Fitting a nanobody to the N-terminal domain of DsbD

A cysteine flanked by a leucine and a tyrosine marks this site on the N-terminal domain of DsbD, a thiol:disulfide interchange protein from Litorivicinus lipolyticus. The binder was a 113-residue nanobody. All structures and outcomes here came from computation, and none was measured at the bench.

Target sequence: MTRLLILATALSATLASAVARAELFAQDEFLAPGQAYQLSAQQGEQSWSLAIRILPDYYLYVDKLVAFSAADGIETALALETGNYRDYPDPLFGSVKIYQGDLSLALRDNPLPGELWVKVQGCSMRGLCYPPEQRLLSIIPD

Starting nanobody: QVQLQESGGGLVQAGGSLRLSCAASGNIPSRDSMGWYRQAPGKEREFVAAISYLGRTGYADSVKGRFTISRDNAKNTVYLQMNSLKPEDTAVYYCASFSNGYWGQGTQVTVSS

Here is the predicted structure of the unmutated complex.
């Protein structure tokens, strides 16, 4: 009975390999915001829409999502449909409305000639909120 | 008033290393995430690295394995260790306090061949 201590050494070798793999995966817990949430503009026959893809475990603030036209140093906010959202207890802003998953939101105003932009802010549910940012969606010809 | 002061930028040869620092002062949220963005001439500002208050990290694909972000919460300071630098890493590097969007003035990093 006391002559069979060899089993403990074999388990230790396999556990060391698993720990090394876990350490490599733990180094990359947050995606770049451009990967975590992607936004693009889609032109239909009568109106534009904002296509949004939000990866699992990420979310966008509803009230910080703003579409606007920019030309000659003037920004003009565009009316954007409010999509399906949920209330969420955000650690920094308290109870807020969030988007998760894939969305298509109609622009109720057509973009003006010039640049079409979106203001956006998103977070990981694992405890990182990215800065507010602006993204160029399209250039609208005269 | 919130101030973020970057330091440690400069000129370095390809394959070299730099360490950026960002010291924060003023009314920064005590538990905010911090990190680094960069902007090369004629390009949009892009994400480089982030660190949460609890020390969890994330990196852009272009810098993974070469850059390491860390923080000292007692000093309100964030660091970016940049190893194996390439000419395409040439940019102005901006420190940020993330959730409220506070930005530093930026520090130039230039990587020559």
């Amino acid at each position: 009975m006391t002559r069979l201590l060899i089993l403990a050494t074999a388990l230790s070798a396999t556990l060391a390999s698993a720990v090394a793999r876990a350490e490599l995966f733990a180094q990359d817990e947050f995606l770049a915001p451009g990967q975590a949430y992607q936004l693009s503009a889609q032109q239909g026959e009568q109106s534009w829409s904002l296509a949004i893809r939000i990866l699992p475990d990420y979310y966008l603030y509803v009230d910080k999502l703003v579409a606007f036209s920019a030309a000659d140093g003037i920004e003009t906010a565009l009316a954007l449909e409010t999509g399906n959202y949920r209330d969420y207890p955000d650690p920094l802003f308290g109870s807020v409305k969030i988007y998760q998953g894939d969305l298509s939101l109609a622009l109720r105003d057509n973009p003006l000639p010039g640049e079409l932009w979106v203001k956006v802010q998103g977070c990981s549910m694992r405890g990182l909120c990215y800065p507010p940012e602006q993204r160029l969606l399209s250039i609208i010809p005269d | 008033q919130v101030q973020l002061q970057e330091s440690g930028g400069g000129l370095v040869q390809a394959g070299g290393s730099l360490r950026l620092s960002c010291a924060a002062s003023g009314n920064i949220p005590s538990r905010d995430s911090m990190g680094w963005y960069r902007q090369a001439p004629g390009k949009e500002r892009e994400f480089v690295a982030a660190i949460s208050y609890l020390g969890r990290t994330g990196y852009a694909d272009s810098v993974k394995g070469r850059f390491t972000i860390s923080r000292d919460n007692a000093k309100n300071t964030v660091y970016l260790q940049m190893n194996s630098l390439k000419p395409e890493d040439t940019a102005v590097y901006y420190c940020a306090s993330f959730s409220n969007g506070y930005w530093g003035q930026g520090t130039q990093v230039t990587v020559s061949s």

Numbering runs sequentially along each chain, without an antibody scheme. Initially, the nanobody's CDR2 lay along target Glu29 and Phe30, while CDR3 covered the stretch around target Cys129. Replacements were always made on the reference, the best design so far.

In the first round, p.Phe98Met in CDR3 scored far below the reference. The phenylalanine had packed against target Leu128, Cys129, Tyr130 and Pro131. The more flexible methionine reached target Gln121, bonding to it through the backbone, but left Leu128 and Pro131. Binder Arg56 also lost its salt bridge to target Glu29, suggesting a disturbance that extended to CDR2.

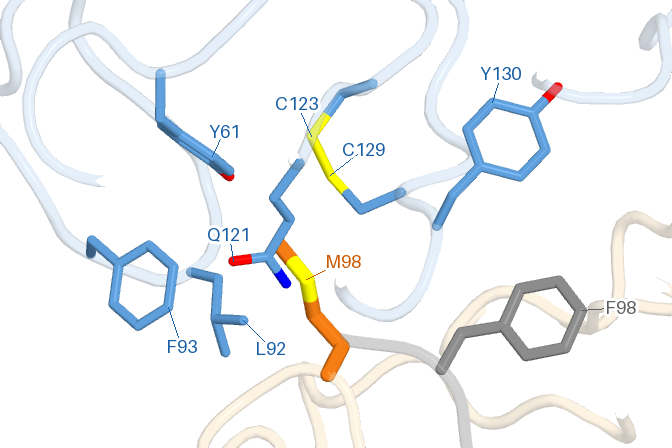
p.Phe98Met near target Gln121, Cys129 and Tyr130, with the old side chain gray, the new one orange and target residues blue. In every panel, a dashed line is a polar contact in that particular model; the description keeps to bonds found in a majority of the models.

With p.Ser33Arg + p.Arg56Tyr + p.Phe98Asp, predicted affinity fell sharply, and no reliable complex emerged. Binder Ser33 had rested on target Leu128. Putting charges at positions 33 and 98, against a largely nonpolar patch, was plausibly costly, though Arg56 was lost too.

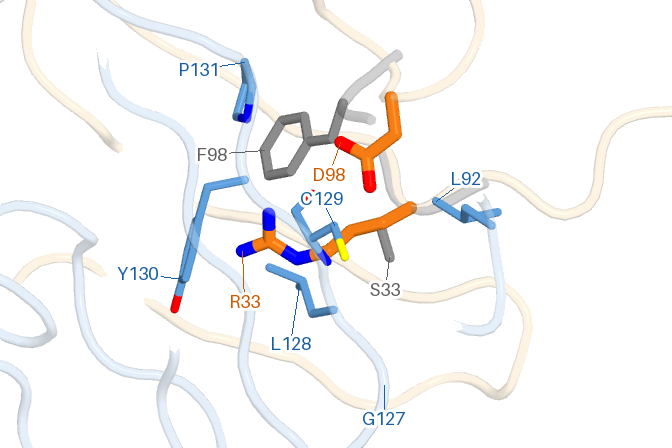
p.Phe98Asp and p.Ser33Arg laid onto the reference pose, near target Leu128, Cys129 and Tyr130.

The combination p.Thr57Ser + p.Gly58Glu + p.Asn100Thr ranked far lower and could not be placed with confidence. Binder Thr57 had paired its backbone with target Glu29 and Phe30, while Asn100 only grazed the target. A glutamate at 58 may have been crowded, or repelled by target Asp28.

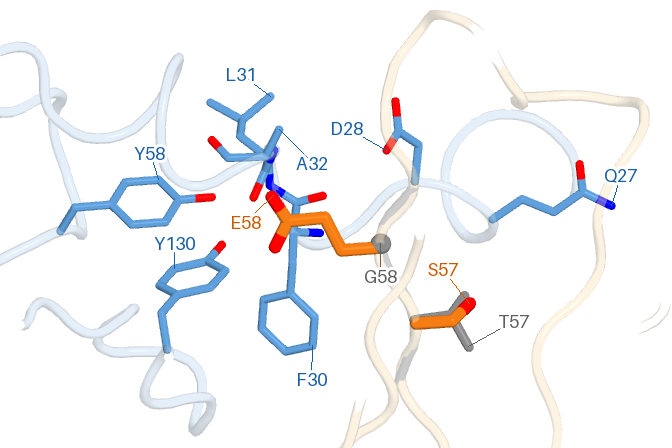
p.Gly58Glu and p.Thr57Ser overlaid on the reference pose, beside target Asp28 and Phe30.

Next, p.Thr57Tyr + p.Gly58Tyr + p.Ser99Tyr heavily underperformed in silico, leaving the binding mode uncertain. Binder Ser99 had touched target Leu92 and bonded through its backbone to target Gln121. Large rings replacing small residues may have kept the backbones apart.

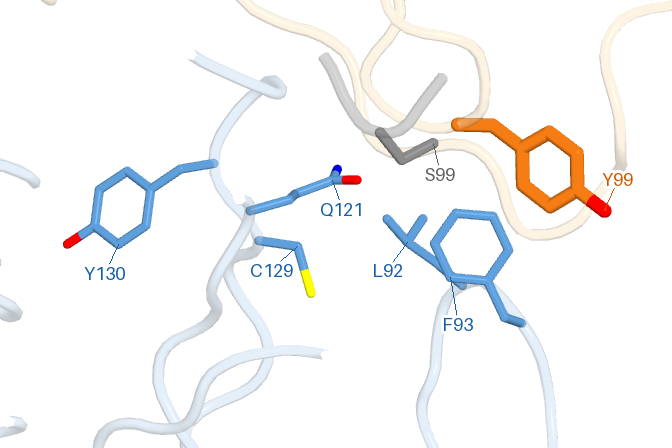
p.Ser99Tyr among target Leu92, Phe93 and Gln121.

By the model, p.Gly58Met + p.Ser99Val + p.Gly101Leu was much less likely to bind. The binder's glycines had only brushed the target, Gly58 at Asp28 and Phe30, and Gly101 at Pro132. No dependable pose was found, so a lack of room for the added bulk is only a guess.

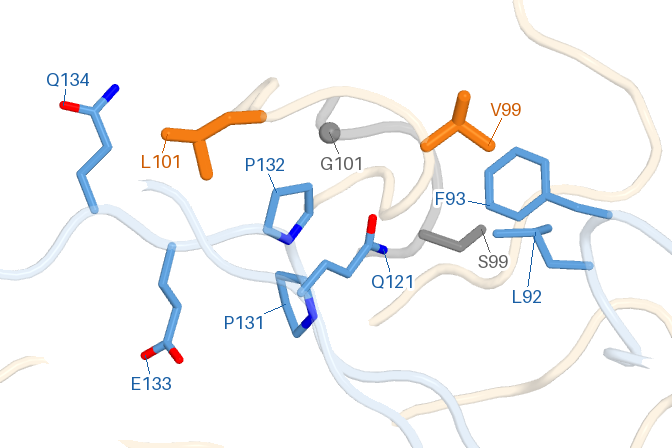
p.Ser99Val and p.Gly101Leu near target Leu92, Gln121 and Pro132.

The variant p.Arg56Lys + p.Phe98Ile + p.Ser99Glu scored well below the reference, in a shifted pose. Lysine kept the charge at 56 but missed the salt bridge to target Glu29. Ile98 traded target Leu128 for Leu92, and Glu99 moved to target Phe93, giving up the Gln121 bond to Ile98. New framework contacts around target Pro131 apparently did not compensate.

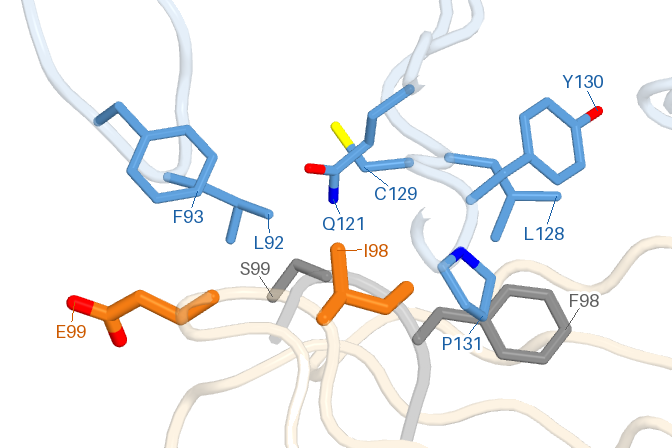
p.Phe98Ile and p.Ser99Glu with target Leu92, Phe93 and Tyr130.

On its own, p.Arg56His ranked far lower. Histidine still packed on target Phe30 and hydrogen bonded to the backbone of target Arg126, but no longer reached Glu29. Binder Thr57 lost its backbone pairing with target Glu29 and Phe30, hinting that the long arginine helped hold CDR2 in register.

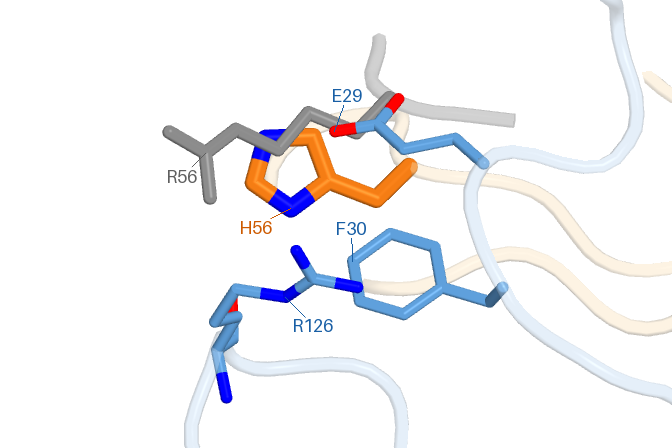
p.Arg56His beside target Glu29, Phe30 and Arg126.

Predicted affinity dropped steeply with p.Ser33Val + p.Arg56Ile + p.Phe98Tyr, and the docking was unresolved. Valine and tyrosine seemed chemically reasonable for the patch around target Leu128, but isoleucine could not supply arginine's polar bonds. Their separate effects remained unknown.

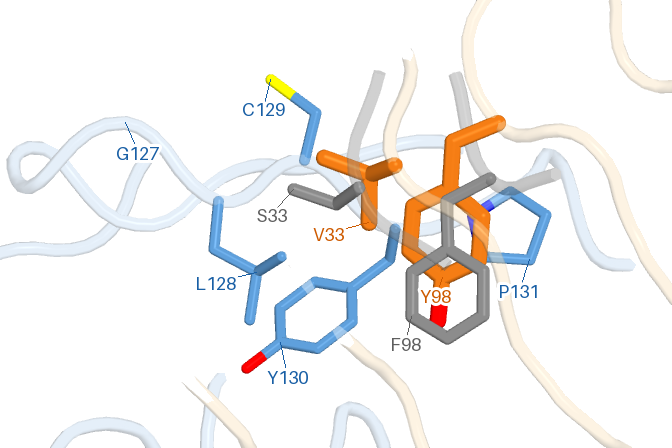
p.Phe98Tyr and p.Ser33Val by target Leu128, Tyr130 and Pro131.

The single replacement p.Arg56Thr scored far lower, without a credible pose. Threonine was probably too short to span target Phe30 and the Arg126 backbone as arginine had.

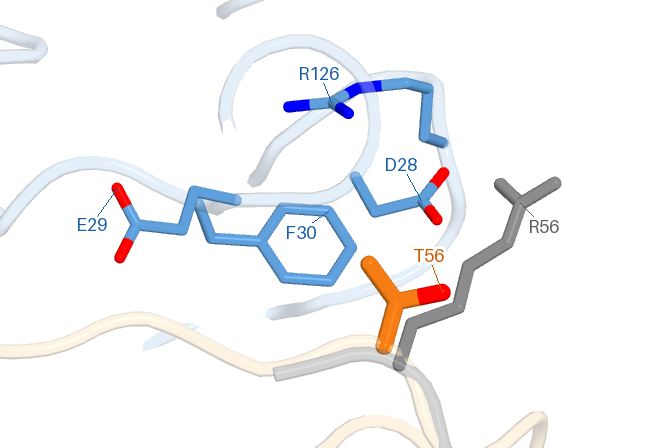
p.Arg56Thr near target Glu29, Phe30 and Arg126.

In the following round, p.Ala50Glu made binding much less likely, by the model, and yielded no settled complex. This CDR2 alanine had lightly touched target Leu128. A larger, charged group probably could not be accommodated beside that nonpolar side chain.

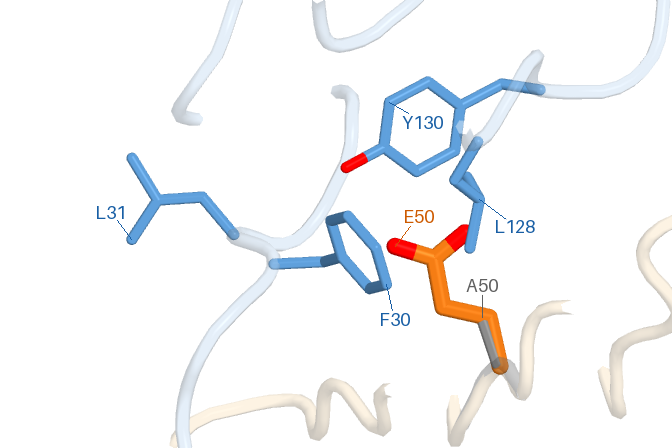
p.Ala50Glu laid onto the reference pose, near target Phe30, Leu128 and Tyr130.

Within CDR2, p.Ser52Gly + p.Arg56Gly + p.Gly58Glu underperformed badly in silico, with no trustworthy placement. It removed the side chains at 52 and 56 that had packed on target Phe30 and put an acid near target Asp28. Any of these could have mattered.

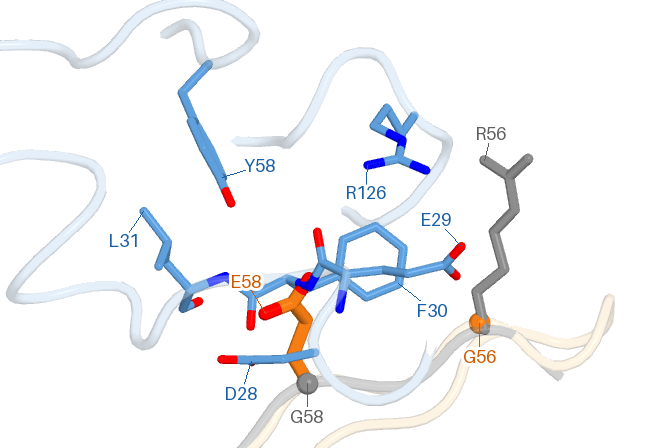
p.Arg56Gly and p.Gly58Glu overlaid on the reference pose, with target Asp28, Phe30 and Arg126.

Then p.Ser99Gly ranked higher and became the reference. Glycine gave up serine's contact with target Leu92 but kept the backbone bond to target Gln121. The contacts alone did not explain the gain, though glycine may have let CDR3 bend or approach more easily.

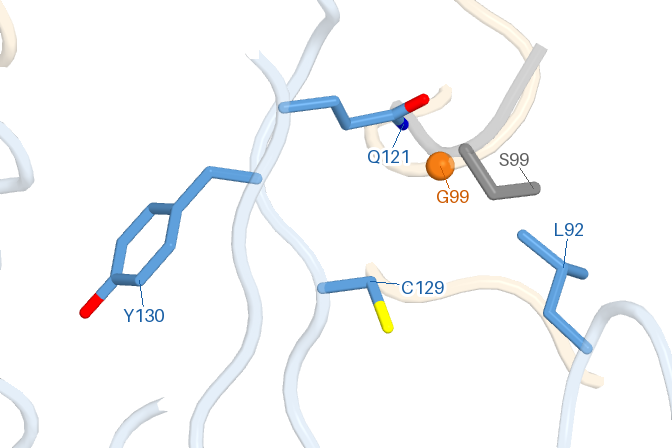
p.Ser99Gly near target Leu92, Gln121 and Cys129.

Predicted affinity rose with p.Ser30Arg + p.Arg31Ser + p.Ser52Thr, and all were carried forward. In CDR1, binder position 30 stayed clear of the target, while Ser31 packed on target Pro91 and bonded to its backbone, where arginine had made no lasting contact. Thr52, with its extra methyl, reached target Leu128 as well as Phe30. Either gain could have helped.

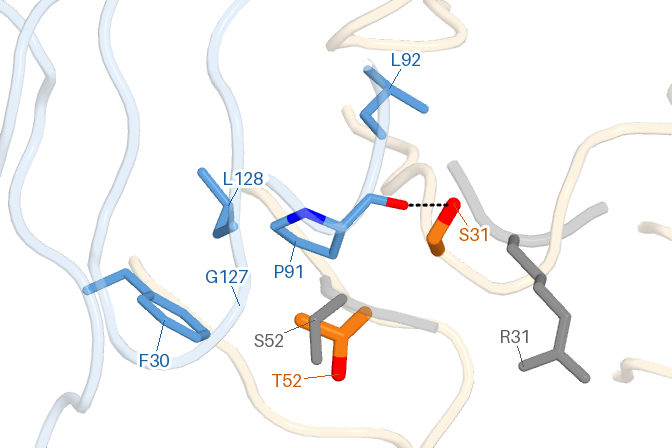
p.Ser52Thr and p.Arg31Ser with target Phe30, Pro91 and Leu128.

The set p.Pro29Asp + p.Phe98Met + p.Asn100Tyr outperformed that reference in silico and replaced it. Tyr100 packed on target Leu92 and Phe93, which asparagine had merely skimmed, a natural fit for an aromatic ring. Binder Asp29 just reached Leu92, and Gly99 gained a backbone bond to target Cys129, although Ser31 lost its bond to Pro91. By now Phe98 had been covering only target Tyr130 and Pro131, and methionine kept both. That may be why a replacement so costly in the first round was tolerated here, but its own contribution was not isolated.

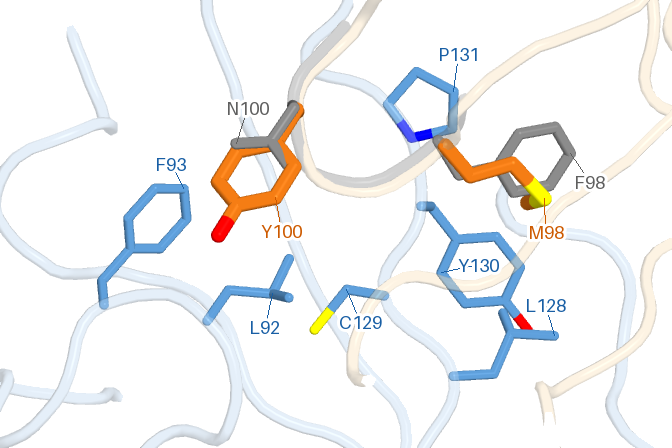
p.Phe98Met and p.Asn100Tyr with target Leu92, Phe93, Tyr130 and Pro131.

With p.Asp29Gly + p.Ala50Phe + p.Gly58Ile, the design scored far below the reference and had no convincing pose. Binder Asp29 had contributed little contact, but Ala50 sat against target Leu128 and Gly58 beside target Phe30. Crowding was a plausible cause.

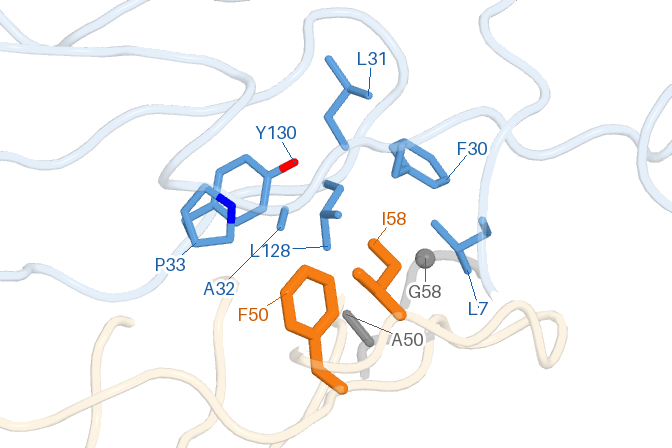
p.Gly58Ile and p.Ala50Phe near target Phe30, Leu128 and Tyr130.

The variant p.Thr52Ala + p.Tyr59Phe + p.Tyr100Ile ranked lower. Ala52 still met target Phe30, Phe59 grazed it as tyrosine had, and Ile100 still packed on target Leu92 and Phe93. Binder Asp29 and Ser33 even gained contacts. The decline had no clear explanation, though smaller side chains may have filled the space less well.

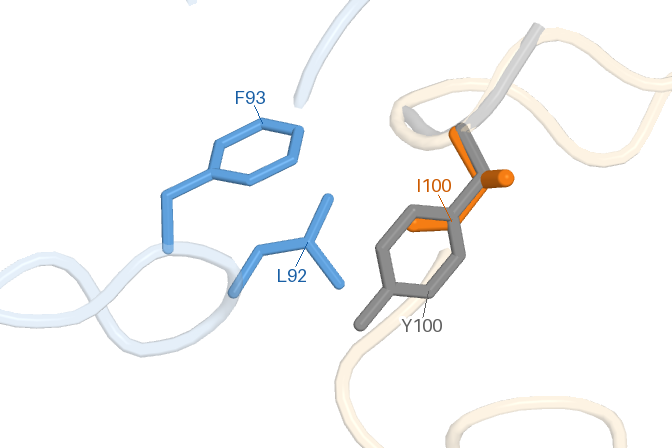
p.Tyr100Ile against target Leu92 and Phe93.

The best design carried p.Pro29Asp + p.Ser30Arg + p.Arg31Ser + p.Ser52Thr + p.Phe98Met + p.Ser99Gly + p.Asn100Tyr. It ranked far above the start, with a confidently predicted interface.

Final nanobody: QVQLQESGGGLVQAGGSLRLSCAASGNIDRSDSMGWYRQAPGKEREFVAAITYLGRTGYADSVKGRFTISRDNAKNTVYLQMNSLKPEDTAVYYCASMGYGYWGQGTQVTVSS

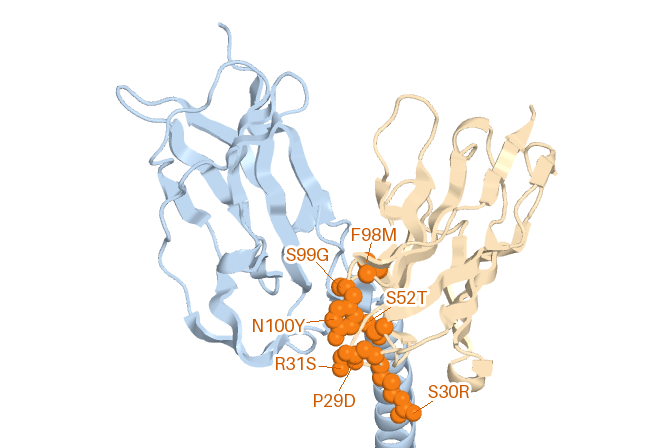
The final complex, with the target pale blue, the binder pale orange and side chains that differ from the start as orange spheres.

For this target, the predictions favored a CDR3 with a nonpolar side chain at 98 over target Tyr130 and Pro131, glycine at 99 bonding to target Gln121 and Cys129, and tyrosine at 100 on target Leu92 and Phe93, though that tyrosine was never tested alone. In CDR2 they favored Thr52 and Arg56 on target Phe30, with Thr57 pairing to its backbone. Every variant lacking Arg56 ranked far lower, yet the final design had no Glu29 salt bridge and placed Arg56 near the like-charged target Arg126, so reach and hydrogen bonding may have mattered more than charge.

Small binder residues completed the modelled fit, with Ser31 on target Pro91 and Ser33 and Ala50 on target Leu128. The framework's Tyr37 and Trp103 held target Pro131, Phe47 met target Ala32 and Pro33, and Asp61 bonded to target Gln35. The predictions argued against replacing Arg56, putting charge beside target Leu128, and adding bulk at binder positions 50, 58 or 99, although most of that evidence came from combined replacements.